Q: The target is Universal stress protein A homolog 1 from Coxiella burnetii.

Target sequence: MHYKHILAAIDLSPRSQEVIDRAAEVAASNNATLDVVHVIEHSPVAYGGEFSIPINVNLEQTIESEARKALTELCHTVKVPSERQHTLSGVVKHMVIELAEKLNIDLIVVGTHGHHGLDKLLGSRANAILHVATCDVLAVWMKE

Starting minibinder: GIRRVEAELTEEEALEVVAKVAINAELQKYPVKIDIGPAPSDPSRILLIFEIDAGEDEELAERAARRVRRIIERVKAAN

The predicted pose of the binder on its target:
């Protein structure tokens, strides 16, 4: 198997470094390009109602800025240039697959969480990507 | 279990705290409700109230609350 274009999809946790490092190893072994993506999901957080604080106007910009900074820090050790670092907003599976098609990705690298009682673990995000992917997917086990 | 975490912060601190909570991978696993408004004692400051509902898992709710508190403390210490 010889990959040409690899995409790592990560969640900005400290263990995401393991996913990026493994993707970089595979890219080096295949002389492939490596892109890294984080998808910002907003749905679990409910923001305050109708009060007039302009905080809402700046909040989305601040979230994107913090996510971009965190992604850059995770990518620092593996020399992924800024044009191959992607911070997107939306539904993880949709955004990852759309990006993968745009970039002609032939391997998507994701993390999975090992966890107490979870031989059935998934990572709902990793599982969702697997169901819609049209290329190979490598799941990197991230022990907790 | 339900846990509440409250903090009075400057506007800049409040934006940073909410943004860091929003991108935190562990906190995205369950509902976190954030109420934001002017602090009663000083309308130039922001009162943030986090409400974390982990259903029947009391240990998870407490862990999440500690994580939110740590984010708040780090943001306040940097300012």
């Amino acid at each position: 198997m010889h990959y040409k274009h690899i995409l790592a999809a990560i969640d900005l946790s400290p263990r995401s470094q393991e996913v990026i490092d493994r993707a970089a190893e595979v890219a080096a072994s295949n002389n492939a390009t490596l892109d890294v993506v984080h998808v910002i999901e907003h749905s679990p957080v409910a923001y305050g109602g109708e009060f007039s604080i302009p905080i809402n106007v700046n909040l989305e910009q601040t979230i994107e800025s913090e996510a971009r900074k965190a992604l850059t820090e995770l990518c620092h050790t593996v020399k992924v240039p800024s044009e191959r670092q992607h911070t997107l907003s939306g539904v993880v599976k949709h955004m990852v697959i759309e990006l993968a098609e745009k970039l002609n990705i032939d391997l998507i690298v994701v993390g999975t969480h090992g966890h107490h009682g979870l031989d059935k673990l998934l990572g709902s995000r990793a599982n969702a990507i697997l169901h819609v992917a049209t290329c190979d997917v490598l799941a990197v086990w991230m022990k907790e | 279990g339900i846990r509440r975490v409250e903090a009075e912060l400057t506007e800049e601190e409040a934006l940073e705290v909410v943004a860091k909570v929003a991108i935190n991978a562990e906190l995205q696993k369950y509902p976190v409700k954030i109420d934001i408004g002017p602090a009663p004692s000083d309308p130039s400051r922001i009162l943030l109230i986090f409400e974390i509902d982990a259903g029947e898992d009391e240990e998870l709710a407490e862990r999440a609350a500690r994580r939110v508190r740590r984010i708040i403390e780090r943001v306040k210490a940097a300012n």

A: All structures and binding effects discussed here are computed predictions, not experimental findings.

Q: In the first trial, could the binder replacements V18I/A19M/A22V weaken the interaction?

A: Yes, they likely weaken it greatly. These first-helix residues originally rest against the target's Y47, L59, T62 and I63. With all three enlarged, no reliable complex emerges. Crowding is plausible, but no single replacement can be blamed.

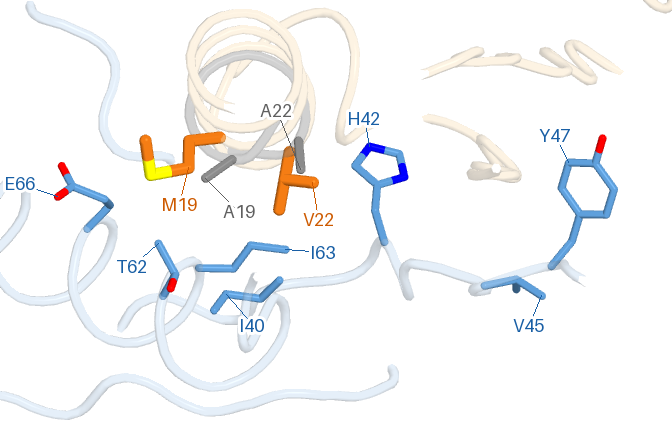
A19M and A22V, with old side chains gray and new ones orange, appear with blue target residues including V45, T62 and I63. Each close-up shows one of several predicted models, with close polar atoms joined by dashes; the text goes by what most predictions agree on, which may be fewer bonds.

Q: Would K20Y/A25R/K29N be worth keeping?

A: No, predicted binding declines sharply. The binder's K20 forms a salt bridge with target E66, A25 sits against target D11 and S13, and K29 grazes target E144. The variant has no convincing placement, perhaps because it loses that charge pair or overfills the space at 25.

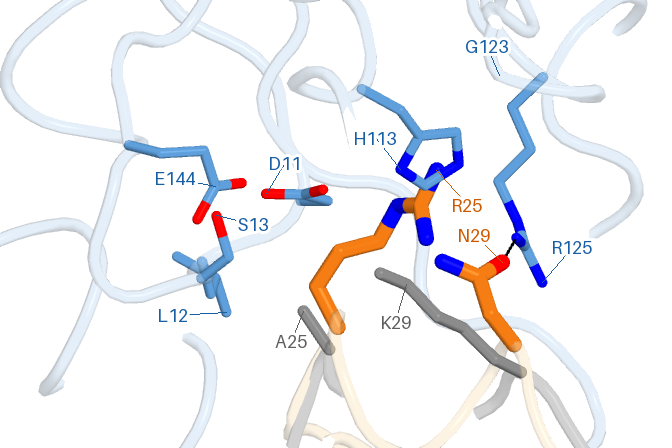
A25R and K29N are shown with target D11, S13, R125 and E144.

Q: Is it true that E11Y/I23Y would leave binding unaffected?

A: No, binding is expected to drop steeply. Binder E11 only skims the target, but I23 nestles against target L12, E66 and A67. A tyrosine may not fit there, though the new arrangement is too uncertain to tell.

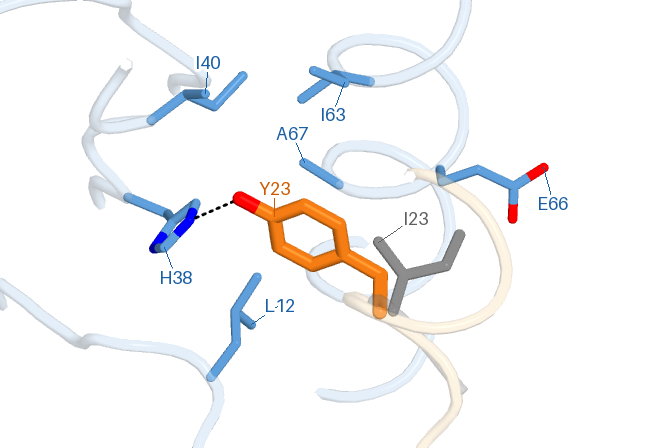
I23Y is shown with target L12, E66 and A67, the old binder overlaid on the new pose.

Q: Would V32L make binding worse or better?

A: Neither, by prediction. Binder position 32 loses its backbone hydrogen bond to target A46, while binder I36 gains backbone bonds to target G48 and E50. Gains and losses may roughly cancel.

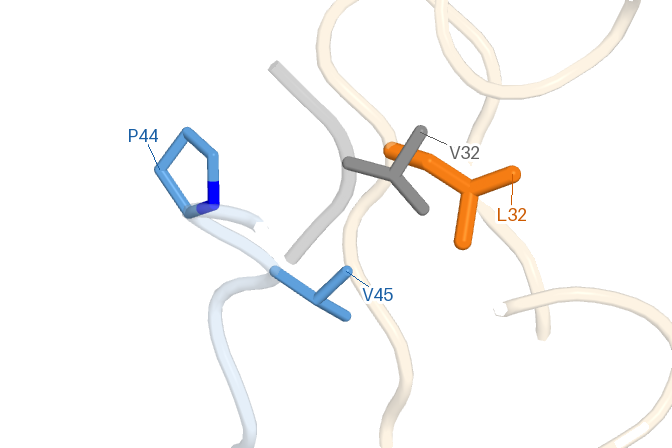
V32L is shown with target P44 and V45.

Q: How would you characterise the impact of D35E on the bound state?

A: Its modelled stability is essentially unaltered. Either acidic residue just brushes target G48, so the extra length seems to offer little. The starting design remains the running best.

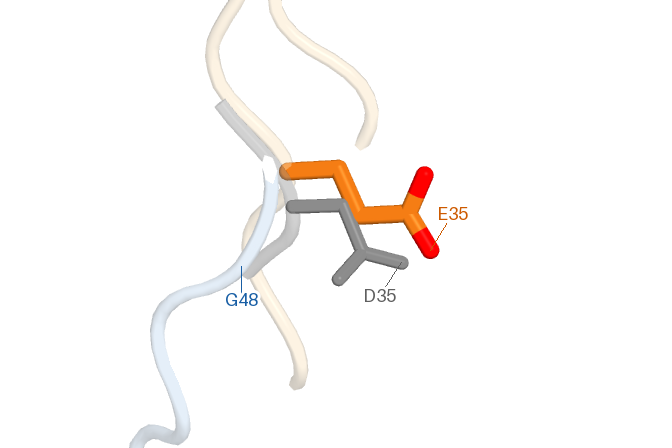
D35E is shown with target G48.

Q: Could A22Y/G37Y weaken the interaction?

A: Unlikely; it should strengthen it, and both replacements carry forward. Where the binder's alanine met only target I63, Y22 also reaches target S43 and V45 and hydrogen-bonds to the backbone of E41 and S43. On the binder's second strand, Y37 lies against target G49 and E50, whereas glycine hardly reached target F51. Both rings plausibly fill unused space.

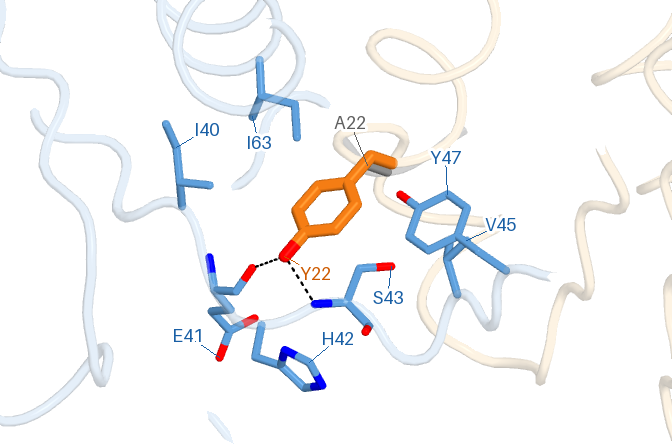
A22Y is shown with target E41, S43, V45 and I63.

Q: If N24D/V32I were adopted, would it be worth keeping?

A: Yes, predicted binding improves slightly, making this the running best. Binder loop position 24 has no lasting target contact either way, and position 32 keeps its backbone bond to target A46. The contacts do not explain the gain.

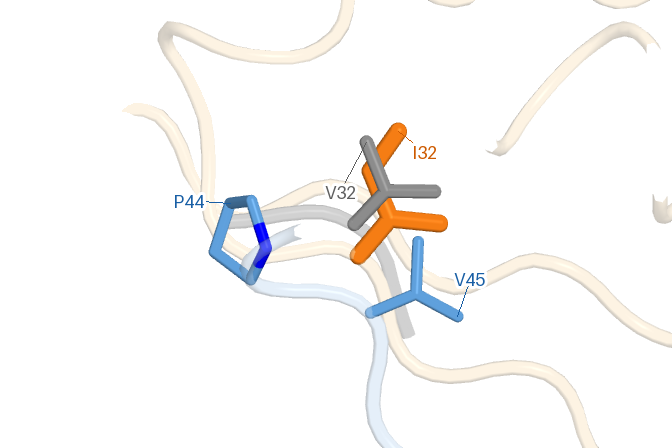
V32I is shown with target P44 and V45.

Q: Would V18A/K29G/D35E leave binding unaffected?

A: No, computed binding rises, and all three are kept. Binder position 18 gives up target Y47 but retains L59, 35 trades target G48 and G49 for a light touch on A46, and 29 stays off the interface. The binder shifts, bringing its L27 against target L12 and giving its I34 a backbone bond to target P44. That reseating may be the benefit.

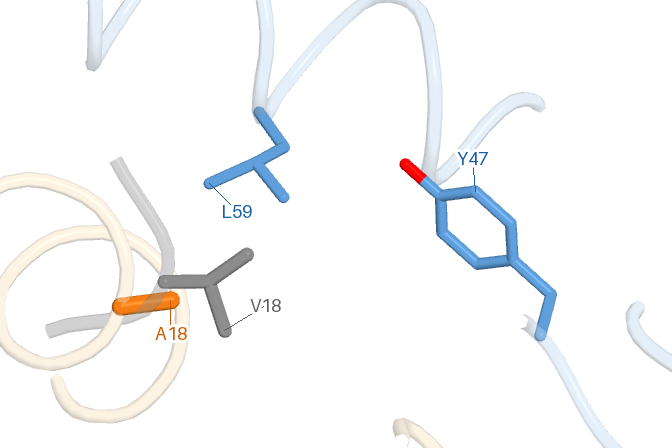
V18A is shown with target Y47 and L59.

Q: Hypothetically, would Y22R make this binder worse or better?

A: Better, in the prediction, so it becomes the running best. Binder Y22 lost its hydrogen bond to target S43 in the shifted pose. Arginine makes one while still leaning on target I63, though it leaves P44. A long, flexible chain with a polar tip seems to suit this partly polar site.

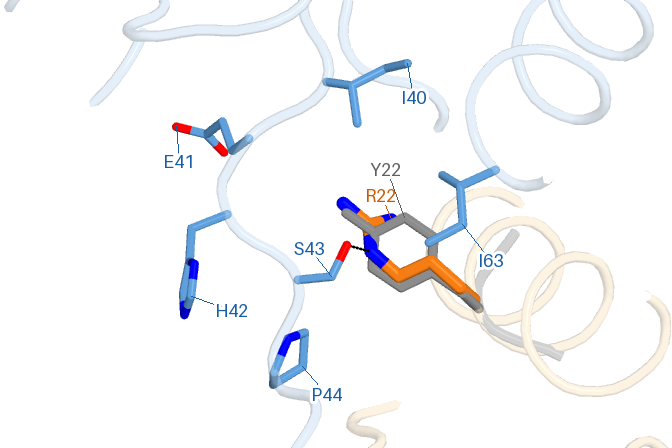
Y22R is shown with target S43, P44 and I63.

Q: What does K20E/L27I do to the bound state?

A: It is predicted to be severely destabilised, with no dependable geometry. The binder's salt-bridge partner for target E66 becomes a like charge, which probably repels it. Binder L27 had contacted target A70 and shared a backbone bond with target L12, so its altered branching could also matter.

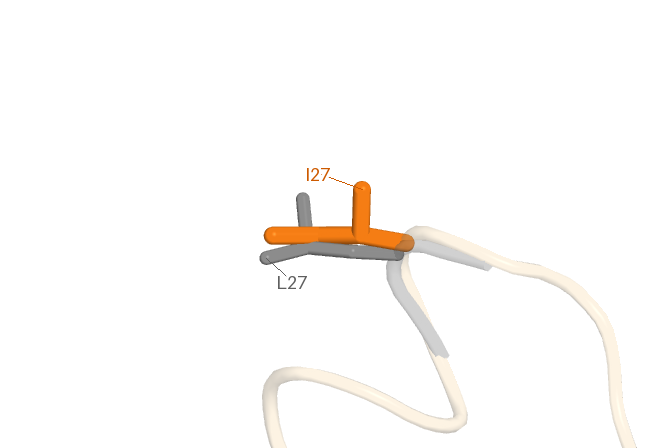
L27I is shown with the old binder overlaid on the new pose.

Q: Could E11L/E26G/P38E weaken the interaction?

A: Yes, it likely does. Binder L11 adds contact with target I55 but cannot make the glutamate's hydrogen bond to target S52. Binder G26 loses hold of target L12, and E38 keeps target F51 but not G49. The added nonpolar contact apparently fails to cover the losses.

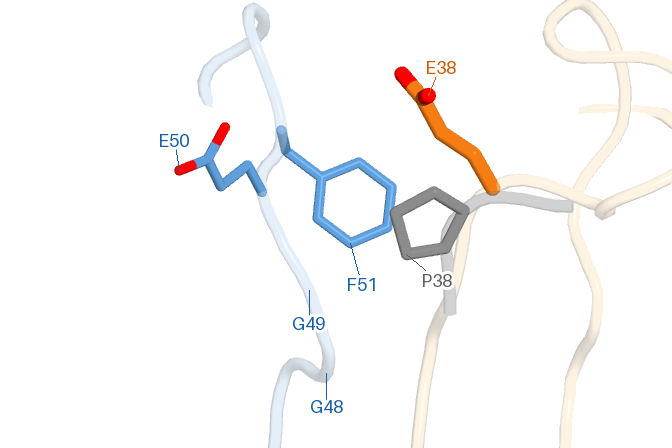
P38E is shown with target G49 and F51.

Q: Would I23A/E26L/I36K be worth adopting?

A: No, modelled binding declines drastically, and the binder finds no trustworthy position. In the running best, its I23 and E26 both meet target L12, while its I36 lies against target V45, Y47 and F51. Shrinking one hydrophobic anchor and putting a charge on another could each be costly.

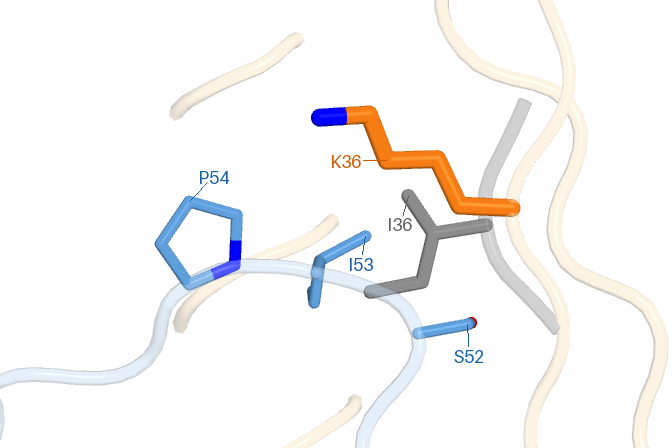
I36K is shown with target S52, I53 and P54, the old binder overlaid on the new pose.

Q: Is it true that Q28Y would leave binding unaffected?

A: No, binding is expected to drop. Either residue only grazes target P14, but binder E11 loses its bond to target S52 and binder P38 leaves target G49, suggesting an indirect effect.

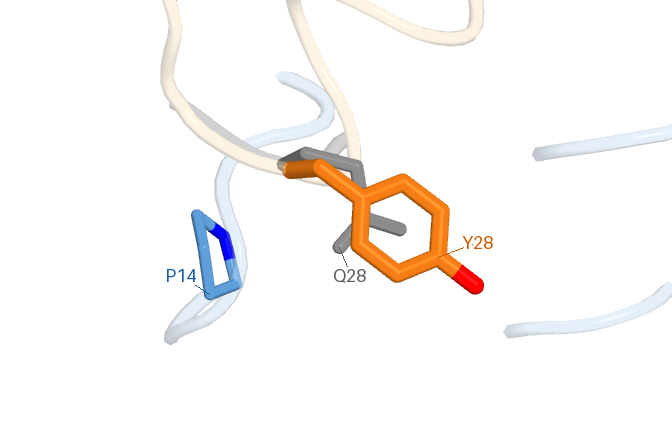
Q28Y is shown with target P14.

Q: Would E16K/R22Y make binding worse or better?

A: Worse, as modelled. Binder position 16 merely skims target T62 with either charge. Tyrosine at 22 contacts target S43, P44 and I63 but lacks arginine's hydrogen bond to S43, and binder I23 slips off target L12. Those losses may contribute.

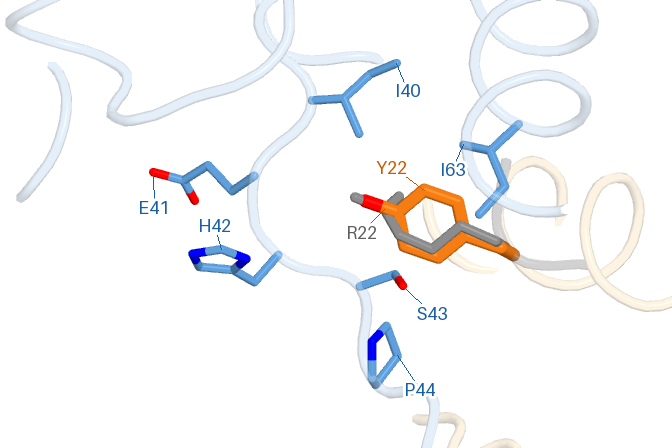
R22Y is shown with target S43, P44 and I63.

Q: How would you characterise the impact of Y37G?

A: The bound state is predicted to be destabilised. The binder's tyrosine rests on target G48, whereas glycine scarcely reaches G48 or F51. This lone reversal suggests that the ring contributes in its own right.

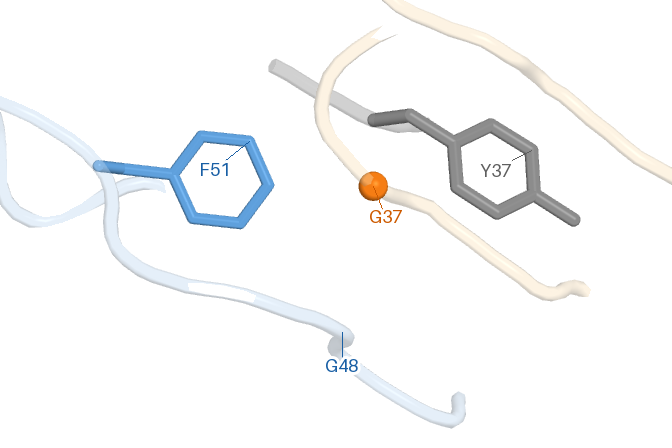
Y37G is shown with target G48 and F51.

Q: Could E16K/R22Y/P31D weaken the interaction?

A: Unlikely; it should strengthen it slightly, and all three are kept. Binder K16 stays peripheral. Like the arginine, Y22 meets target I63 and S43, here bonding to the serine's backbone, and it adds target I40, H42 and V45. Only P31D separates this from the weaker E16K/R22Y, yet neither residue at 31 holds a target contact. Replacing proline may let the binder settle differently.

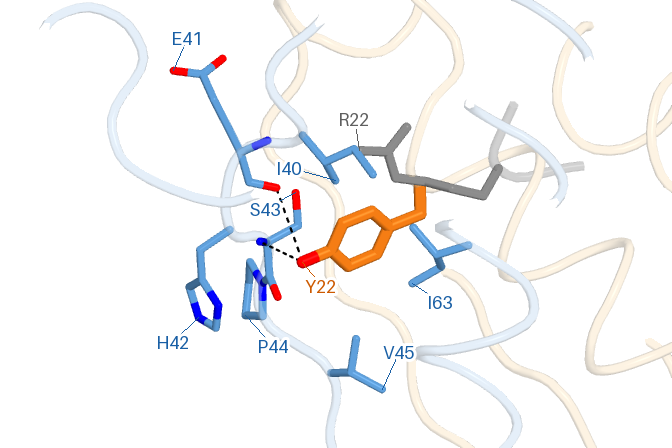
R22Y is shown with target I40, H42, S43, V45 and I63.

Q: Which design is best overall?

A: That last one, predicted to bind far better than the start. It carries E16K/V18A/A22Y/N24D/K29G/P31D/V32I/D35E/G37Y.

Final sequence: GIRRVEAELTEEEALKVAAKVYIDAELQGYDIKIEIYPAPSDPSRILLIFEIDAGEDEELAERAARRVRRIIERVKAAN

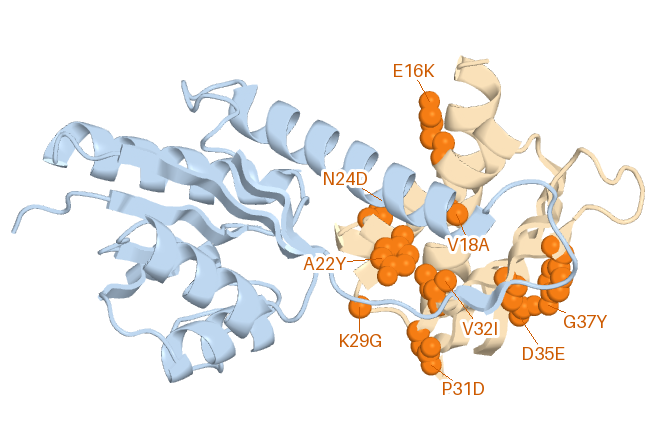
The whole final complex shows the target in pale blue, the binder in pale orange and side chains differing from the start as orange spheres.

Q: What does this target want from a binder?

A: The predictions favor a helix and a strand working together. On the binder's helix, nonpolar L15, small A18 and A19, and I23 cover the target surface around L59, T62, I63 and L12, while positive K20 pairs with target E66. Binder position 22 does best with a long or aromatic side chain that touches target I63 and hydrogen-bonds to S43; whether arginine or tyrosine serves better depends on the surrounding sequence.

On the binder's strand, hydrophobic I34 and I36 pair with the target backbone at P44, A46 and G48 and cover V45, Y47 and F51. Binder Y37 and P38 rest on the adjoining target loop.

The predictions disfavor glycine at binder position 37 and tyrosine at 28. Less certainly, since these came in combinations, they argue against losing the positive charge at 20, resizing I23, charging 36, or enlarging 18, 19 and 22 together.